Target, a DUF2795 domain-containing protein from Actinoplanes (possibly a single domain of it): MATTAALPELVDELYGGQERIDRNEIYRRAVAAELPSDDMAVLDRLPEGEYAEDELNEAIAQIAEPGASPLSVAEEPTD

Starting antibody Fv, numbered sequentially along each chain: VH: EVQLVQSGAEVKKPGSSVKVSCKASGYNFNKLFIHWVRQAPGQGLEWIGYIFTKNGMKKYAQKFQGRVTLTSDKSTSTAYMELSSLRSEDTAVYYCARDNVTTASLDVWGQGTTVTVSS VL: DIQMTQSPSSLSASVGDRVTITCRASEHINNELSWYQQKPGKVPKLLIYNADNLEEGVPSRFSGSGSGTDFTLTISSLQPEDVATYYCQHTYNSPYTFGQGTRLEIK

Backbone model:
């Protein structure tokens, strides 16, 4: 099993022969790859379930997204 | 040296529960996947589940869902398997084993715990 | 769940023989397969990981090959101490099922 330095590289390696991967299995492979703590924190917030590659990439992007910015309240219903 | 030492043999009645311990030494317990595997007399190896010791993340084979509980205690470097509603077909040797996540393999095995379920 | 089917279920061979044991996965598992040896009265011992990597301390007469669904464990020259039951196991996804085992004996 190869060591991976970043979450995008791990995702590319995960789907070599399986279409859907369980959240816990993704996490186990991330531990094996010794991902940085920031990447592990993203995976910690991943909901339980199985993920296709595009679903996983989307979930990762949503978790990492700074969409809950304090400034979003000021922009919500602007005149 | 990495070792997994399990608790002693158990004789149980049907309908009761058993809790087997697996103490790890010579390794950092906080980053271990500990698997549980059983072997009925004269039979092959059967995978039960695993637990990740850092955060308690676990997975069970569907056959054991609802009857097995895997836990761990970082302060004592010990993993536990509890199997409830025991039946005679649960008579087996129960092993814990370390998942070497780098090689994705079970490279260290406990000595096994014999559990006998009889009237 | 991925089933692992070993062949043969048992065999007898002479010292010095080349022995081949196969393992077939019901689904593609890349190279994520391990082989274990269990001698009579002993706990299982890892021989091969990731299909073809020899675990440290395992004699070089043992080798593994295969990928996808078909895998082979080979003993190039059988020794008396190789009497055991051999198991394959995949680690592709949970449950991490074992093959049913192959019992090897000396004639």
């Amino acid at each position: 099993m190869a060591t991976t330095a970043a979450l995008p590289e791990l995702v590319d390696e995960l789907y070599g022969g399986q279409e859907r991967i369980d959240r816990n299995e993704i996490y186990r492979r991330a531990v094996a790859a010794e991902l940085p703590s920031d990447d592990m924190a993203v995976l910690d917030r991943l909901p339980e379930g199985e993920y296709a590659e595009d679903e996983l990439n989307e979930a990762i992007a949503q978790i990492a997204e700074p969409g809950a910015s304090p400034l979003s309240v000021a922009e919500e219903p602007t005149d | 040296e990495v070792q997994l030492v399990q608790s002693g043999a158990e004789v149980k009645k049907p309908g009761s529960s058993v809790k087997v311990s697996c103490k790890a030494s010579g390794y950092n317990f906080n980053k271990l996947f500990i698997h549980w595997v059983r072997q009925a007399p004269g039979q092959g190896l059967e995978w039960i589940g695993y637990i990740f010791t850092k955060n308690g993340m676990k997975k069970y084979a569907q056959k054991f869902q609802g009857r097995v509980t895997l836990t761990s205690d970082k302060s004592t470097s010990t993993a536990y398997m509890e199997l409830s509603s025991l039946r005679s077909e649960d008579t087996a040797v129960y092993y814990c084993a370390r998942d070497n996540v780098t090689t994705a393999s079970l490279d260290v095995w406990g000595q096994g715990t014999t559990v006998t379920v009889s009237s | 769940d991925i089933q692992m089917t070993q062949s043969p279920s048992s065999l007898s061979a002479s010292v010095g023989d080349r022995v081949t044991i196969t393992c077939r996965a019901s689904e593609h598992i890349n190279n994520e397969l391990s082989w274990y040896q269990q001698k009579p009265g002993k706990v299982p011992k890892l021989l091969i990981y990731n299909a073809d990597n020899l675990e440290e301390g395992v004699p070089s007469r043992f080798s593994g090959s295969g990928s996808g669904t078909d895998f082979t464990l080979t003993i190039s020259s059988l020794q008396p101490e190789d009497v055991a039951t051999y198991y394959c196991q995949h680690t592709y996804n949970s449950p991490y099922t074992f093959g049913q085992g192959t019992r090897l004996e000396i004639k």

All structures and binding outcomes described here are computed predictions rather than measurements.

## Mutant 1

Replacing heavy-chain phenylalanine 52 with alanine worsens predicted binding. In CDR-H2, Phe52 rests against Tyr27 and Val31 on a target helix. The mutant cannot be placed reliably on the target, but a methyl group is probably too small to cover this hydrophobic patch.

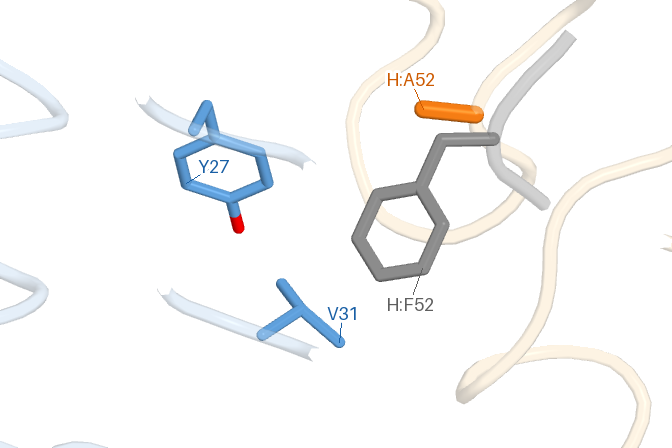
Heavy-chain phenylalanine 52 (gray) to alanine (orange), with target Tyr27 and Val31 (blue). Dashes in these pictures mark polar contacts in a single prediction; the discussion ignores those that don't recur across predictions.

## Mutant 2

Heavy-chain aspartate 99 to isoleucine, with light-chain tyrosine 96 to asparagine, produces weaker predicted binding. Asp99 in CDR-H3 forms a salt bridge with target Arg28, while Tyr96 in CDR-L3 lies against that arginine and hydrogen bonds to it and to target Glu25. The mutant's contacts are uncertain, and either replacement could be responsible.

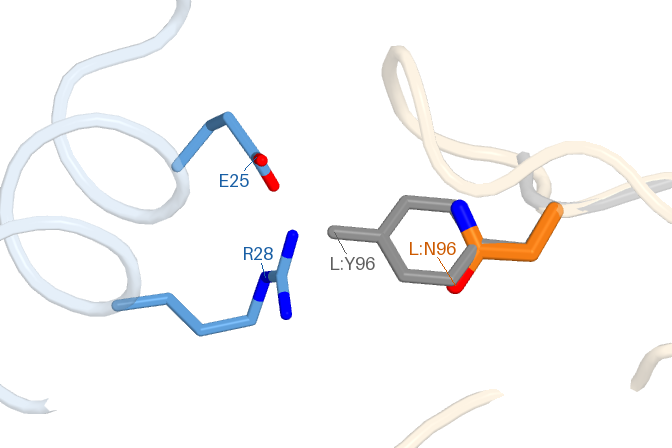
Light-chain tyrosine 96 to asparagine, overlaid on the earlier pose, with target Glu25 and Arg28.

## Mutant 3

If heavy-chain methionine 57 changes to histidine, the starting design remains the better predicted binder. Met57 in CDR-H2 fits against target Asn24 and Tyr27. No dependable pose emerges with histidine, whose rigid, polar ring may follow this surface less well than a flexible, nonpolar chain.

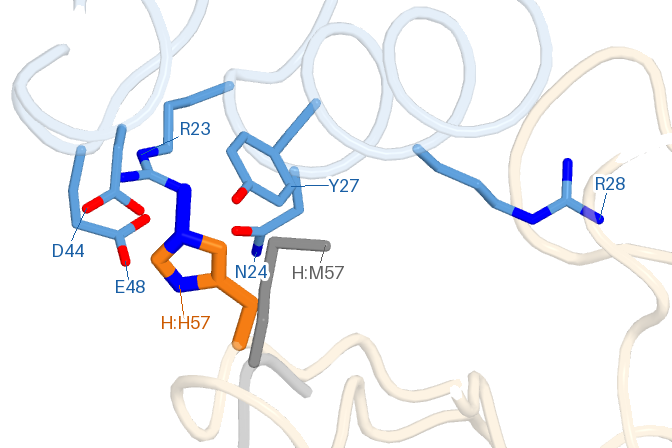
Heavy-chain methionine 57 to histidine, with target residues including Asn24 and Tyr27.

## Mutant 4

Light-chain tyrosine 96 to valine shifts predicted binding unfavorably. The new contacts are unresolved, but valine has neither the hydroxyl to bond with target Glu25 and Arg28 nor a ring to lay against the arginine, which may explain the decline.

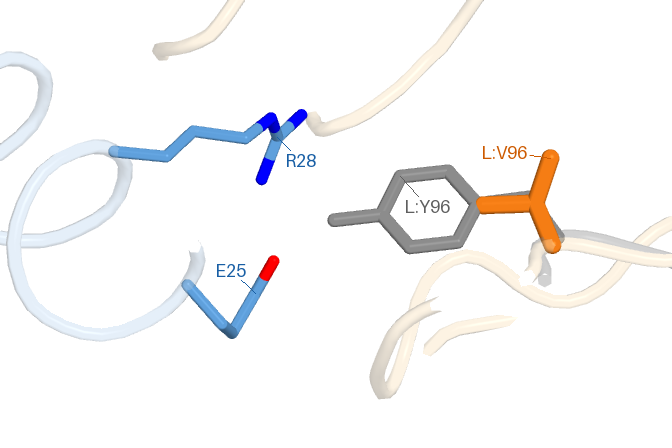
Light-chain tyrosine 96 to valine, with target Glu25 and Arg28.

## Mutant 5

For heavy-chain threonine 102 to lysine, the predicted verdict is improved binding. Thr102 in CDR-H3 has no consistent target contact, whereas the longer, positive lysine lies alongside target Glu34 and forms a salt bridge with it. This apparently outweighs a lost hydrogen bond from light-chain Tyr92 to the backbone of target Gln18. Lys102 is carried forward.

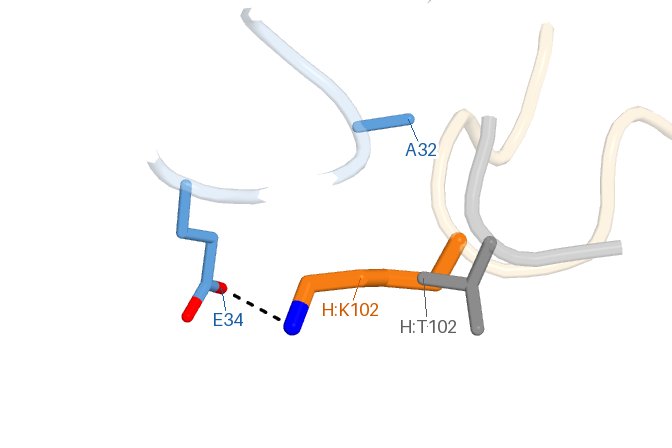
Heavy-chain threonine 102 to lysine, with target Ala32 and Glu34.

## Mutant 6

Heavy-chain phenylalanine 52 to lysine yields weaker computed binding than the best design so far. The mutant has no trustworthy pose, but a charged chain is plausibly a poor substitute for the ring covering target Tyr27 and Val31.

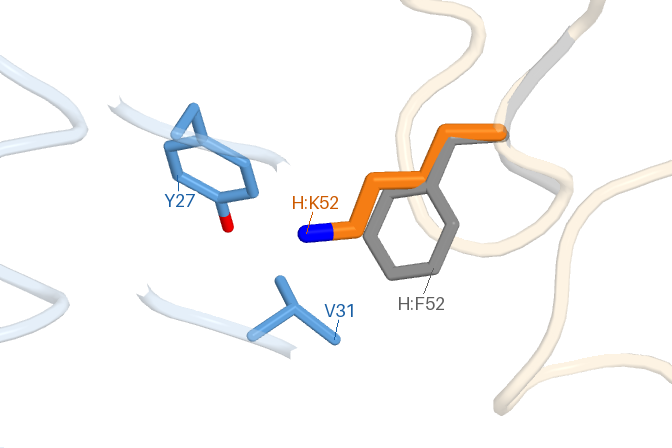
Heavy-chain phenylalanine 52 to lysine, overlaid on the earlier pose, with target Tyr27 and Val31.

## Mutant 7

If heavy-chain asparagine 55 changes to tyrosine, the best design so far is the better predicted binder by a wide margin. Asn55 in CDR-H2 only grazes target Tyr27 and Asp44, and the mutant's placement is uncertain. Such faint contacts do not explain so large a loss, although the ring may be too bulky here.

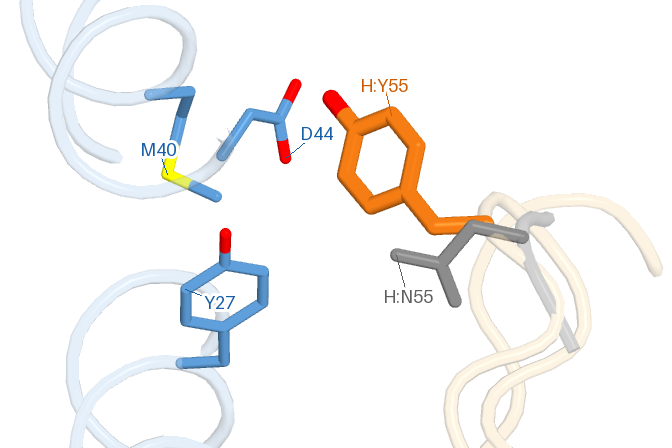
Heavy-chain asparagine 55 to tyrosine, with target Tyr27, Met40 and Asp44.

## Mutant 8

Heavy-chain alanine 104 to phenylalanine, with light-chain tyrosine 96 to leucine, leaves predicted binding about where it was. Ala104 in CDR-H3 merely brushes target Arg28, whereas Phe104 presses against target Arg28, Arg29 and Ala32. Leu96 loses the tyrosine's hydrogen bonds and scarcely reaches Arg28, and heavy-chain Val101 loses its packing against Ala32. Gains and losses may cancel, and neither replacement is kept.

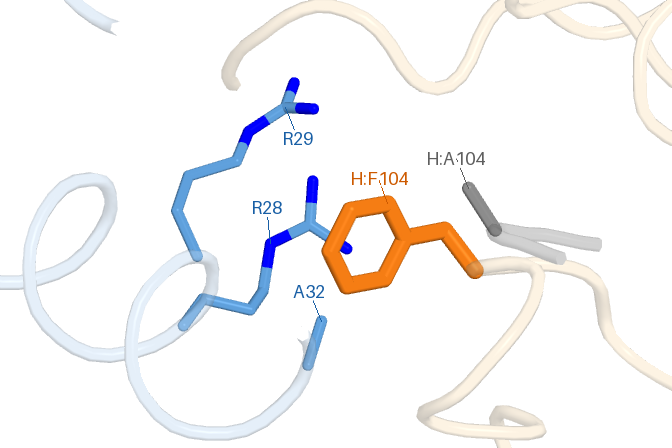
Heavy-chain alanine 104 to phenylalanine, with target Arg28, Arg29 and Ala32.

## Mutant 9

For heavy-chain methionine 57 to glutamine, the computed verdict is much worse binding. No reliable arrangement emerges. Glutamine resembles methionine in length and flexibility, so this result, alongside histidine, suggests that packing against target Asn24 and Tyr27 benefits from a nonpolar side chain.

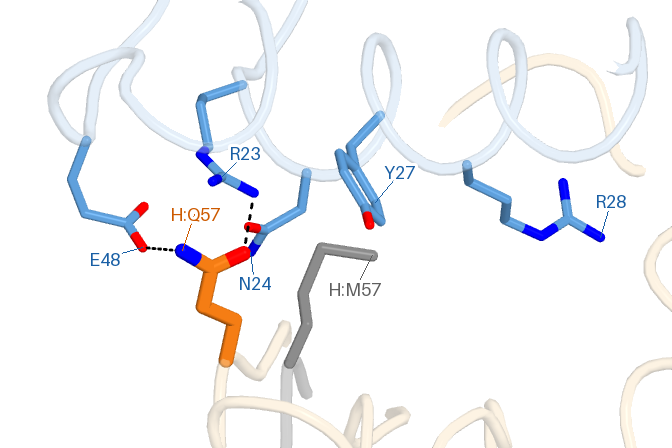
Heavy-chain methionine 57 to glutamine, with target residues including Asn24 and Tyr27.

## Mutant 10

Light-chain tyrosine 96 to phenylalanine produces weaker modelled binding. The ring still lies against target Arg28, but the hydrogen bonds to that residue and target Glu25 disappear. Since only the hydroxyl is removed, these bonds appear to contribute beyond the packing.

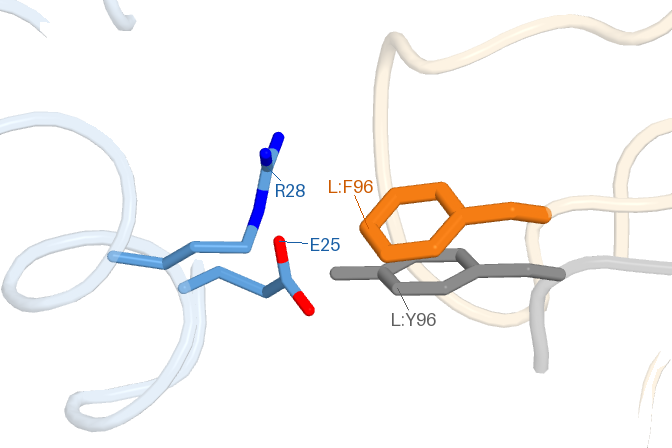
Light-chain tyrosine 96 to phenylalanine, with target Glu25 and Arg28.

## Mutant 11

If heavy-chain phenylalanine 33 changes to tryptophan and light-chain asparagine 93 to arginine, the best design so far stays well ahead, as predicted binding falls sharply. Phe33 in CDR-H1 contacts target Arg28 and Val31, and Asn93 in CDR-L3 hydrogen bonds to target Gln18. Either larger side chain might crowd the interface, but the pose is unresolved and their effects cannot be separated.

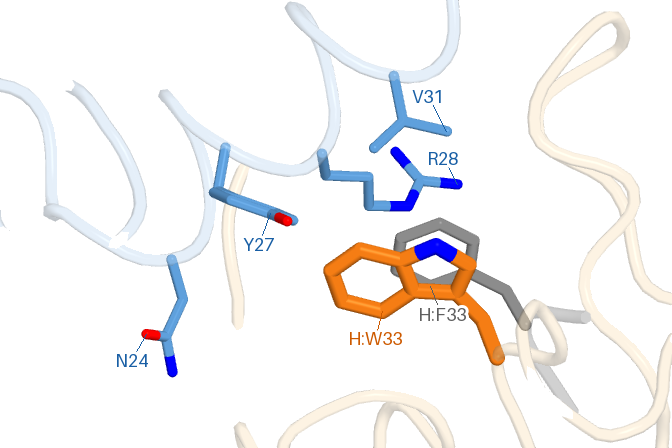
Heavy-chain phenylalanine 33 to tryptophan, with target Asn24, Tyr27, Arg28 and Val31.

## Mutant 12

Heavy-chain valine 101 to methionine, with light-chain tyrosine 92 to phenylalanine, shifts predicted binding favorably. In CDR-H3, Met101 only skims target Val31 and Ala32, against which valine sits closely. In CDR-L3, Phe92 preserves the packing against target Gln18 and the backbone hydrogen bond to target Arg29. These contacts do not explain the gain, and neither replacement can be credited alone. Both are carried forward.

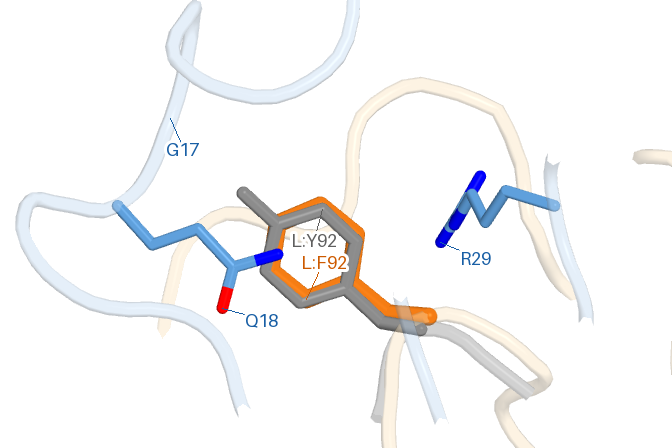
Light-chain tyrosine 92 to phenylalanine, with target Gly17, Gln18 and Arg29.

## Mutant 13

For heavy-chain lysine 59 to asparagine, the verdict is improved predicted binding. In CDR-H2, a salt bridge with target Asp22 gives way to hydrogen bonds with target Asp22, Asn24 and Glu25, and light-chain Ser94 gains packing against Glu25. A compact amide, able to donate and accept hydrogen bonds, seems to fit this polar cluster better. Asn59 is kept.

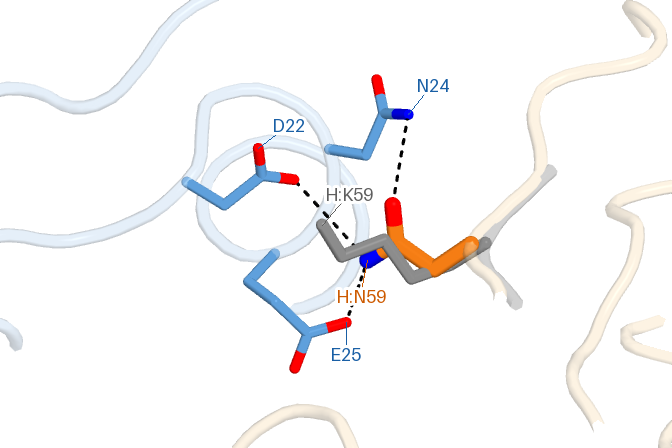
Heavy-chain lysine 59 to asparagine, with target Asp22, Asn24 and Glu25.

## Mutant 14

Heavy-chain phenylalanine 33 to isoleucine gives weaker predicted binding than the best design so far. Isoleucine still meets target Arg28, but both it and heavy-chain Phe52 lose their packing against target Val31. New contacts from heavy-chain Tyr50, Phe52 and Asn55 to target Glu25, Arg28 and Tyr27, respectively, do not compensate, suggesting that covering Val31 matters.

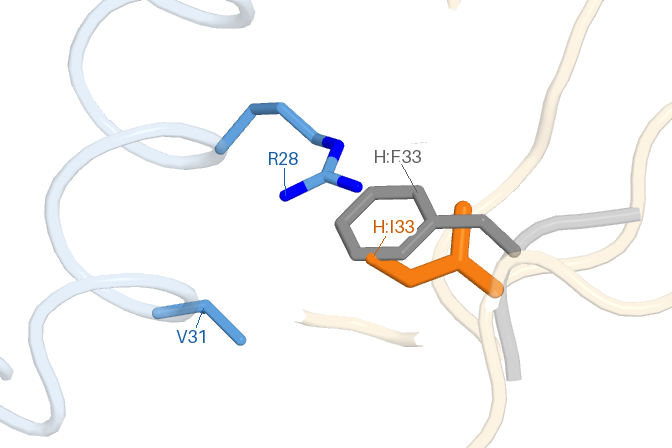
Heavy-chain phenylalanine 33 to isoleucine, with target Arg28 and Val31.

## Mutant 15

If heavy-chain asparagine 100 changes to aspartate, the best design so far is roughly matched in predicted binding. Neither residue at this CDR-H3 position engages the target consistently, which probably makes the added charge unimportant. Light-chain Tyr96 gains packing against target Glu25 without evident benefit, and Asn100 stays.

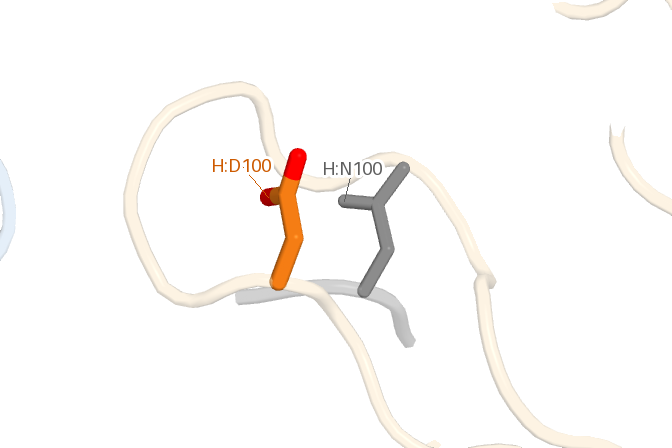
Heavy-chain asparagine 100 to aspartate, with no target residue near enough to draw.

## Mutant 16

Heavy-chain phenylalanine 52 to tryptophan shifts predicted binding very unfavorably. The complex cannot be modelled with confidence, but the larger ring system may not fit against target Tyr27 and Val31. Taken with alanine and lysine, this suggests that size matters here as well as hydrophobicity.

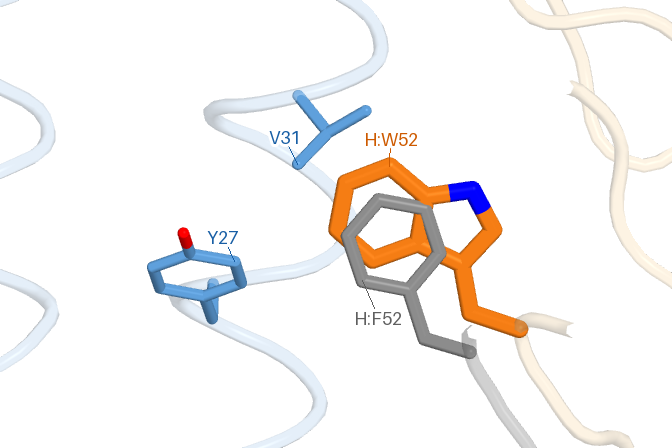
Heavy-chain phenylalanine 52 to tryptophan, with target Tyr27 and Val31.

## Final design and target preferences

The best design overall is mutant 13, combining heavy-chain lysine 59 to asparagine, valine 101 to methionine and threonine 102 to lysine with light-chain tyrosine 92 to phenylalanine. Its predicted binding is far better than the starting design's, with moderate confidence in the modelled interface.

Final sequence: VH: EVQLVQSGAEVKKPGSSVKVSCKASGYNFNKLFIHWVRQAPGQGLEWIGYIFTKNGMKNYAQKFQGRVTLTSDKSTSTAYMELSSLRSEDTAVYYCARDNMKTASLDVWGQGTTVTVSS VL: DIQMTQSPSSLSASVGDRVTITCRASEHINNELSWYQQKPGKVPKLLIYNADNLEEGVPSRFSGSGSGTDFTLTISSLQPEDVATYYCQHTFNSPYTFGQGTRLEIK

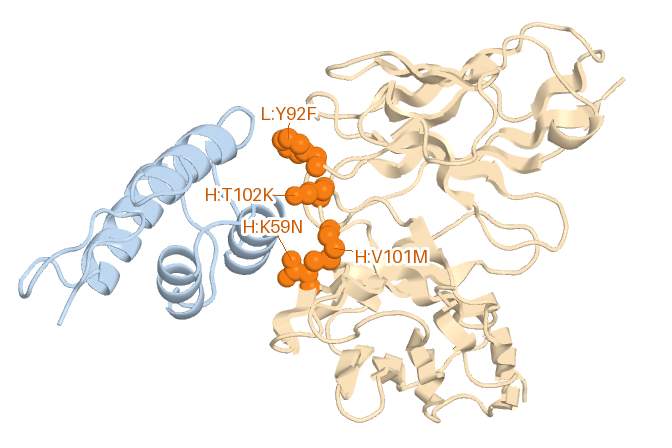
The final complex, with the target pale blue, the binder pale orange and side chains that differ from the start as orange spheres.

The predictions favor a closely fitted nonpolar core against the target helix bearing Asn24, Tyr27, Arg28 and Val31, supplied by phenylalanines at heavy-chain 33 and 52 and methionine at 57. Beside it, light-chain 96 does best with tyrosine's ring and hydroxyl, engaging target Glu25 and Arg28 as heavy-chain Tyr50 also does.

Around this core, they favor a short amide at heavy-chain 59 for target Asp22, Asn24 and Glu25, and a long, positive side chain at heavy-chain 102 for target Glu34. The final model also retains a salt bridge from light-chain Glu32 to target Arg29, and contacts from light-chain Phe92 and Asn93 to target Gln18, although no mutant isolates their contributions.

The predictions argue against shrinking, charging or enlarging heavy-chain Phe52, making heavy-chain 57 polar, placing a bulky ring at heavy-chain 55, uncovering target Val31, and removing the hydroxyl of light-chain Tyr96 without compensating contacts.